The target was the type IV secretion protein Rhs from Rikenellaceae, possibly a single domain of it.

Target sequence: MKTKIFIIIILSLCGLSLPAQDKPSKSNLTVKEWNIDAGSNQKVLDHLTIYNESGKKIEEAEYDRKGQKWRKKFEYSPDGKLQRVLTYDSSNRLDNIRKFEFNELGRKKTEYVYDSKGKLKRCKVYEYSYAASGD

Starting nanobody, numbered sequentially along the chain: QVQLQESGGGLVQAGGSLRLSCAGSGRTSNLDEMAWFRQAPGKEREFVSSISWTSGSTVYRDSVKGRFTIARDNAANAVYLQMNSLKPEDTAVYYCAAKTILSTEWYWGQGTQVTVSS

This is the structural model for those sequences.
């Protein structure tokens, strides 16, 4: 029943290094990144990342002093590939949806971009080729 | 909302074939994907196959690849599952599922029983 939440604070300005060890699980992980004002010690949320049970990112948001800047939700197909990304604006209203389709090798084949009403706005098609061997 | 009705389930001997049908109705204007899932007694519901409504691209669970074929009829808002070389482990309730472009959850049918006897 219990999901462990790991709060990772990056102390890059302090020059601290993490000990060498096996990577912690991302299963059901939530990461909050806080900016702390050096003068006031006021704590302001900067970034949020949420992972699902499989350790895959399902939600991400960025903030500033005015609140949410943007939010993204990530959906995966049953075979585990990233299928859709839903992007929300600062008022948490849907802005666009990107949908991905993959070829038999697992590479992106097509990206569809829809507006907030589900209308297709554009499509990107990926073409892959290899340089000839032995040049 | 999207409403889904499955048909074509039944009892069949191992090695036999069945064809499932699923008809969609209601708010089908932005259909994005249709799929089949299945649930055996005491097990979690599992993915079987899906088809993109716009491109026709298909995905199959590894254990059914080469035996099952998903097909669509966009004009009829219907999806089909041809199941060949059936095995007793394919015994389950089969559910039709659909997503629209704007939905974040699958819409589900009522399910149809498939029983494969040895």
């Amino acid at each position: 029943m219990k999901t462990k939440i790991f709060i990772i604070i990056i102390l890059s300005l302090c020059g601290l290094s993490l000990p060498a060890q096996d990577k912690p699980s991302k299963s059901n992980l939530t990461v909050k990144e806080w900016n702390i004002d050096a003068g006031s010690n006021q704590k302001v949320l900067d970034h949020l990342t949420i992972y699902n049970e499989s350790g895959k990112k399902i939600e991400e948001a960025e903030y500033d002093r005015k609140g949410q800047k943007w939010r993204k939700k990530f959906e995966y197909s049953p075979d585990g590939k990233l299928q859709r990304v839903l992007t929300y604006d600062s008022s948490n209203r849907l802005d666009n949806i990107r949908k991905f389709e993959f070829n038999e090798l697992g590479r992106k084949k097509t990206e569809y971009v829809y507006d907030s009403k589900g209308k297709l706005k554009r499509c990107k098609v990926y073409e892959y080729s290899y340089a000839a061997s032995g040049d | 909302q999207v409403q889904l009705q499955e048909s074509g389930g039944g009892l069949v001997q191992a090695g036999g074939s069945l064809r499932l049908s699923c008809a969609g109705s209601g708010r089908t204007s932005n259909l994005d994907e249709m799929a089949w899932f299945r649930q055996a007694p005491g097990k979690e519901r599992e993915f079987v196959s899906s088809i993109s409504w716009t491109s026709g691209s298909t995905v199959y669970r590894d254990s059914v690849k080469g035996r099952f074929t998903i097909a669509r009829d966009n004009a009829a808002n219907a999806v089909y599952l041809q199941m060949n070389s059936l095995k007793p482990e394919d015994t389950a309730v089969y559910y039709c599922a659909a997503k629209t472009i704007l939905s974040t959850e699958w819409y589900w049918g009522q399910g149809t029983q498939v029983t494969v006897s040895s």

The structures and binding effects described here, however plausible, were computed rather than measured.

The first candidate, D32E+S103V, modelled in complex with the target, was seemingly a far weaker binder than the starting design. In CDR1, D32 had held target K99 through a salt bridge, packing and a backbone hydrogen bond, while the backbone of S103 in CDR3 had bonded to target R84. The variant could not be placed reliably. The longer glutamate may have fitted poorly against K99, but neither substitution could be blamed individually.

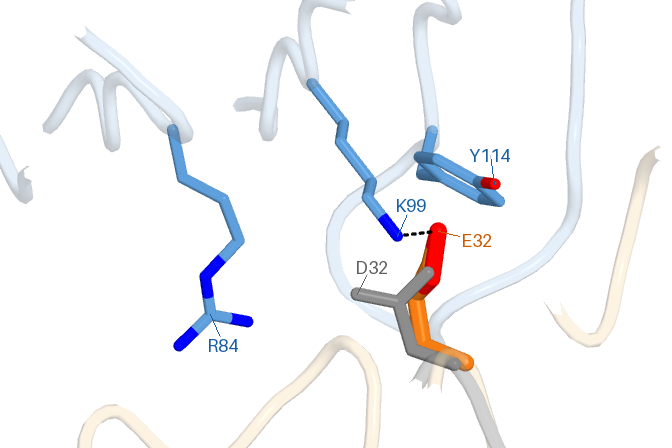
D32E near target R84, K99 and Y114, with the old side chain gray, the new one orange and target residues blue. In every panel, a dashed line is a polar contact in that particular model; the description keeps to bonds found in a majority of the models.

When L102T was introduced into the starting design, the predicted verdict for binding was essentially no change. This CDR3 residue kept its packing against target K117 and exchanged G118 for L94, apparently an even trade. The substitution was not kept.

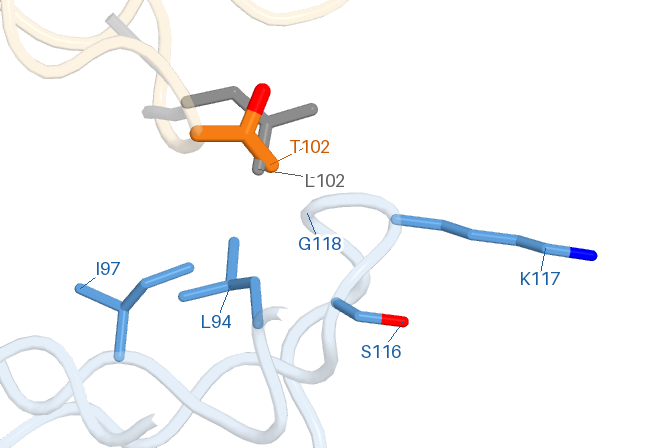
L102T beside target L94, K117 and G118.

Following S52D, the nanobody was predicted to bind more weakly, so the starting design stayed. S52 in CDR2 had hydrogen-bonded to target E101. No dependable model of the new interface emerged, but replacing a hydroxyl with a negative charge beside that glutamate probably caused repulsion.

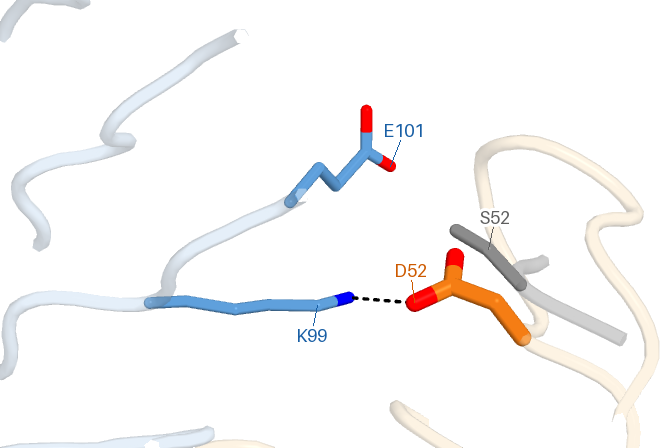
S52D with target K99 and E101.

The T100Y+L102T candidate was modelled as a far stronger binder and became the best design so far. CDR3 position 100 only grazed target R84 with either side chain, and T102 again lay against target L94 and K117. Elsewhere, binder V59 and T104 gained packing on target P78 and L86 respectively, while binder E33 and S52 lost their hydrogen bonds to target Q83 and E101. Since L102T alone had been neutral, the tyrosine seemed responsible, by itself or together with the threonine, although its own contacts did not explain why.

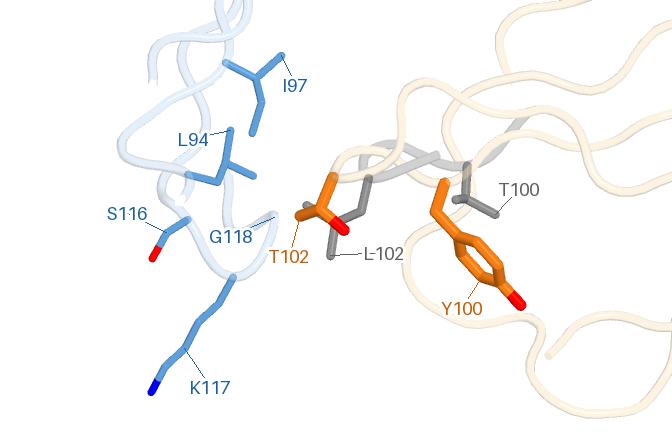
T100Y+L102T with target L94, I97, K117 and G118.

With S52R+S57R added, the computed verdict was a large impairment, and the pair was dropped. Binder S52, which by then hydrogen-bonded to target K99, became an arginine that rested on target Q83 and bonded to the backbone of F100, but brought a positive charge close to K99. Also in CDR2, R57 turned a marginal contact with target E101 into a salt bridge. Binder D32 lost its backbone bond to target K99, and binder S55 its bond to E101. Repulsion and these losses plausibly outweighed the new contacts.

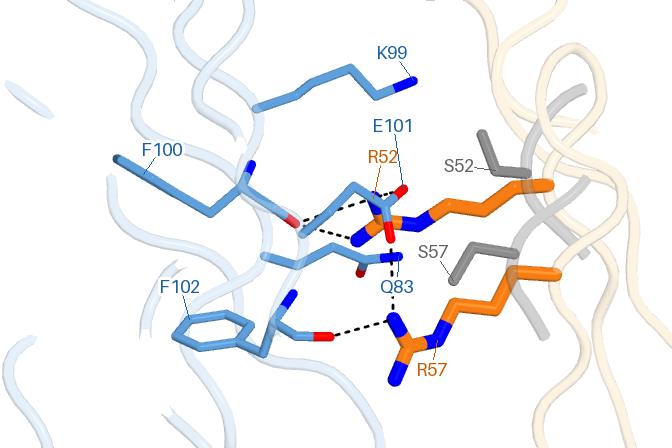
S52R+S57R among target Q83, K99, F100 and E101.

Following Y100Q+I101N, predicted binding was far weaker than for the best design so far. Position 100 still only brushed target R84. Binder I101 had packed against target Y114 and G118; asparagine kept the G118 contact and the backbone bond to R84, and added a hydrogen bond to the G118 backbone, but no longer reached Y114. A polar bond may have been poor compensation for nonpolar packing, though removing the binder's tyrosine could also have mattered.

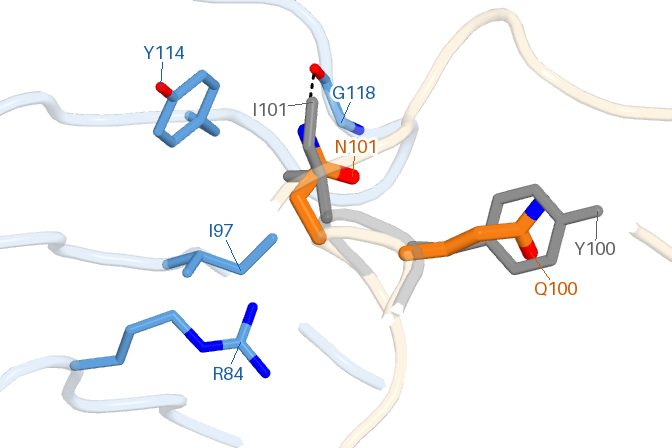
Y100Q+I101N with target R84, Y114 and G118.

The I101A candidate also appeared in the model to be a far weaker binder, and was discarded. Its position on the target was uncertain, but this single substitution pointed to the importance of the isoleucine side chain. Alanine's methyl group was probably too small to cover target Y114 and G118.

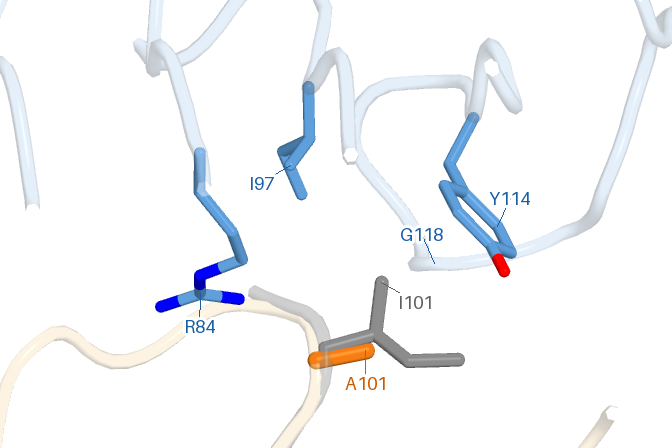
I101A near target R84, I97, Y114 and G118.

When D32E+K99H was introduced, the predicted result was severe impairment, and neither substitution was kept. In the best design so far, D32 formed salt bridges with both target R84 and target K99. The binder's own K99, in CDR3, paired with target E75 while lying near the like-charged R84. The variant gave no trustworthy complex. A mostly neutral histidine would be expected to weaken the E75 pairing, and glutamate might have disturbed the geometry at position 32, but the two effects could not be separated.

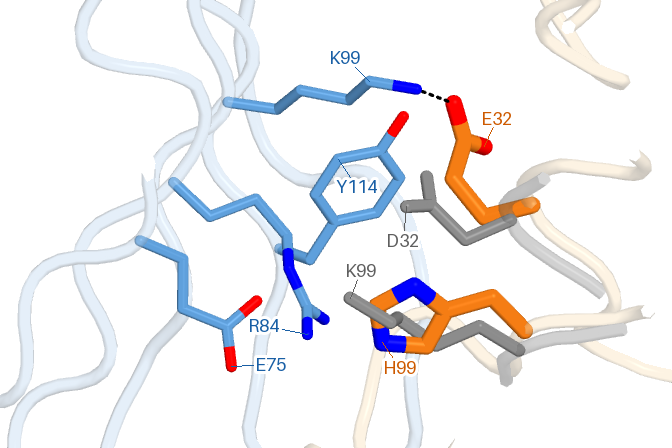
Binder D32E+K99H with target E75, R84 and K99.

Following E33I+S55Y, the nanobody was expected to bind more weakly, and the pair was set aside. CDR1 position 33 hardly met target Q83 before or after. In CDR2, S55 gave up its hydrogen bond to target E101, while the tyrosine lay against target E101 and Y112 and bonded to Y114. The loss of the serine's bond, or of the charge at position 33, may have cost more than the added packing returned.

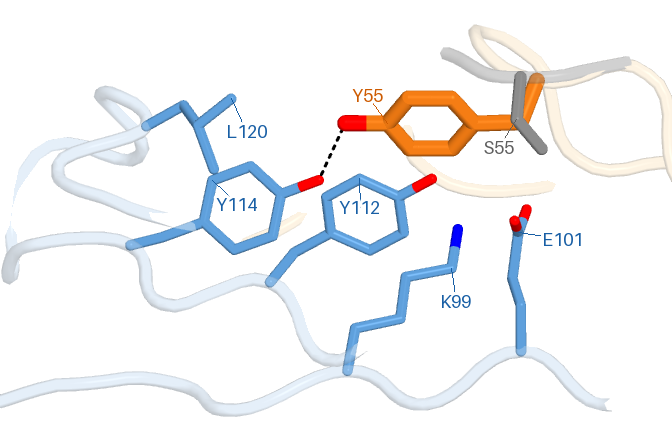
S55Y beside target E101, Y112 and Y114.

The S57T candidate, modelled with the target, was seemingly no different as a binder and was not carried forward. Both serine and threonine only skimmed target E101, so the extra methyl group presumably had little to act on.

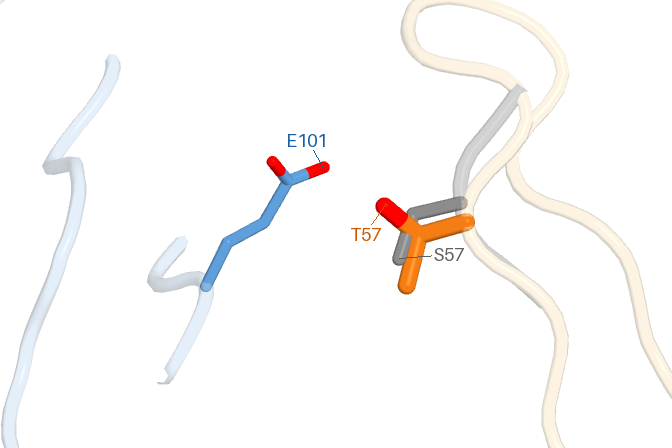
S57T and target E101.

With S103A introduced, the computed verdict was no real change, and serine stayed. The hydrogen bond to target R84 persisted, and binder E33 regained its bond to target Q83. Because position 103 held R84 through its backbone, the serine hydroxyl appeared dispensable.

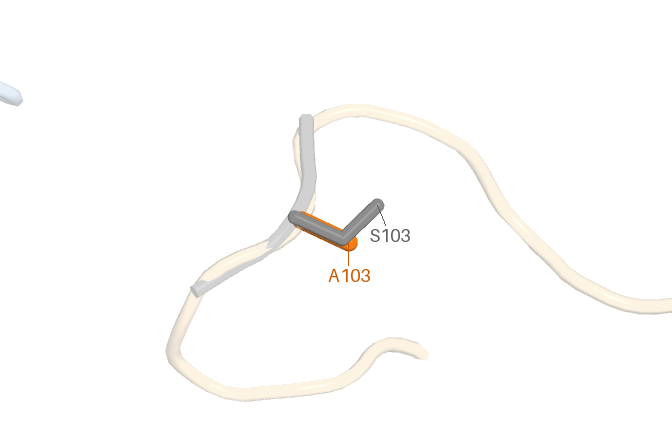
S103A, with no target residue near enough to be drawn.

Following Y100L+T102L, modelled binding was weaker, so Y100 and T102 remained. Leucine at 100 had as little contact with target R84 as tyrosine had, and position 102 moved back from target L94 to G118 while retaining K117. The wider interface resembled the starting one: binder V59 and T104 left target P78 and L86, binder E33 and S52 recovered their bonds to target Q83 and E101, and binder K99 was no longer close to R84. This suggested that the packing which accompanied Y100 and T102 was worth more than those polar gains.

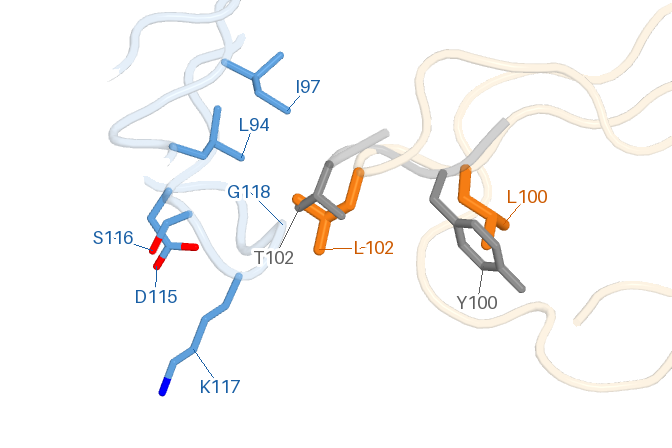
Y100L+T102L with target L94, K117 and G118.

The T54R candidate was seemingly a stronger binder in the modelled complex and became the best design so far. In CDR2, threonine had scarcely reached target K99 and Y114. Arginine packed against target Y112 and L120 and hydrogen-bonded to Y114, a surface that likely suited its long aliphatic stem and polar tip. Binder E33 also gained a hydrogen bond to target Q83, along with packing and a salt bridge to target K99, so part of the benefit may have been indirect.

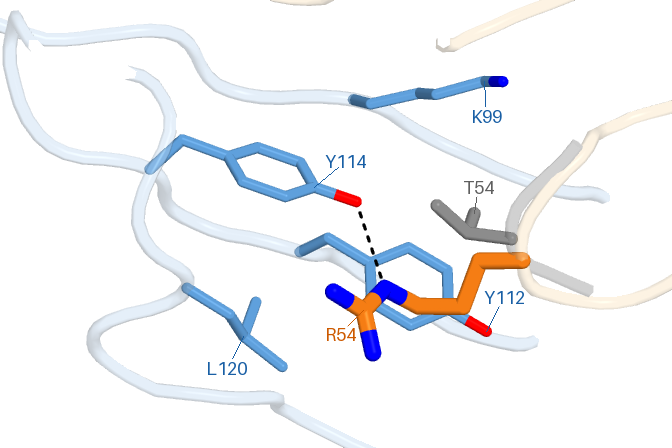
T54R among target K99, Y112, Y114 and L120.

When V59M+S103M was added to that design, the predicted verdict was improvement, and both were carried forward. V59 in CDR2 had touched only target P78, whereas methionine spread along the loop formed by S77, P78 and D79. Position 103 simply kept its backbone bond to target R84. The longer, flexible side chain at 59 was the likelier cause, although neither substitution was tested alone.

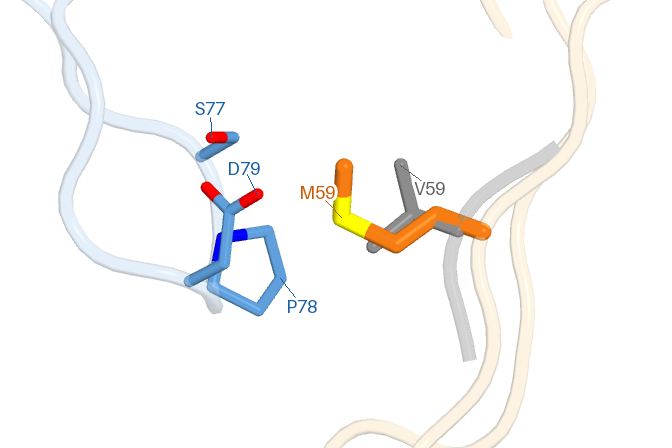
V59M beside target S77, P78 and D79.

Following S52E+I101W, the nanobody was predicted to bind far more weakly, and both were rejected. In the best design so far, S52 bonded to target E101, while I101 packed against target Y114 and G118 and held R84 through its backbone. No reliable arrangement was found for the variant. Glutamate may have repelled E101, as suspected for aspartate, and tryptophan may have been too bulky for the isoleucine's site.

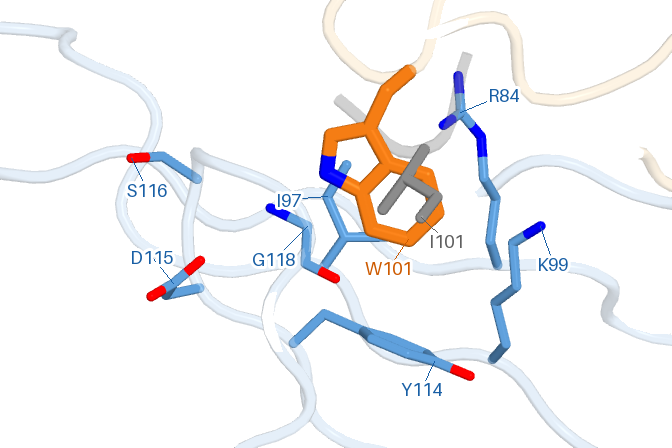
I101W with target R84, I97, Y114 and G118.

The best design overall carried T54R+V59M+T100Y+L102T+S103M. It was predicted to bind far better than the starting nanobody, with a confidently modelled interface.

Final sequence: QVQLQESGGGLVQAGGSLRLSCAGSGRTSNLDEMAWFRQAPGKEREFVSSISWRSGSTMYRDSVKGRFTIARDNAANAVYLQMNSLKPEDTAVYYCAAKYITMTEWYWGQGTQVTVSS

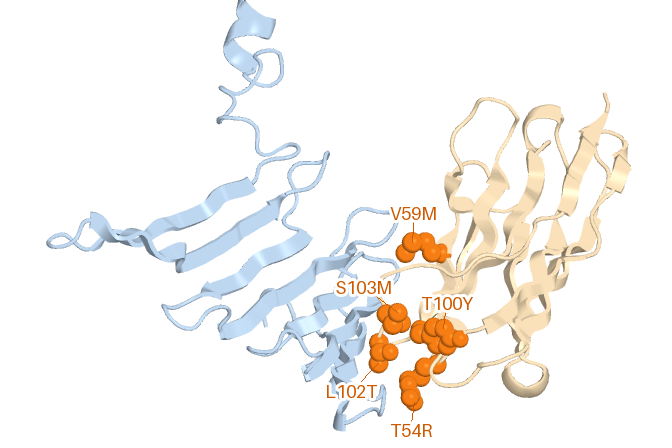
The whole final complex, with the target pale blue, the binder pale orange and side chains that differ from the start as orange spheres.

The predictions favored a binder that complemented the charged residues on the target's strands. Acidic D32 and E33 paired with target K99, D32 also with target R84, and binder K99 with target E75. Small hydroxyl side chains at 52 and 55 suited target E101. CDR3 held target R84 through backbone bonds at 100, 101 and 103. It fared best with a medium-sized hydrophobic isoleucine at 101 against target Y114 and G118, and with tyrosine at 100 alongside threonine at 102, while 103 accepted serine, alanine or methionine. Longer side chains were favored where they could reach more surface: arginine at 54 against target Y112, Y114 and L120, and probably methionine at 59 along the target's S77 to D79 loop, where framework F47 also packed.

The predictions disfavored an acid at binder position 52 and a shortened side chain at 101. With less certainty, because these came only in pairs, they also argued against arginine at 52, a polar or very bulky residue at 101, lengthening D32, enlarging S55, and removing the charge of binder E33 or K99.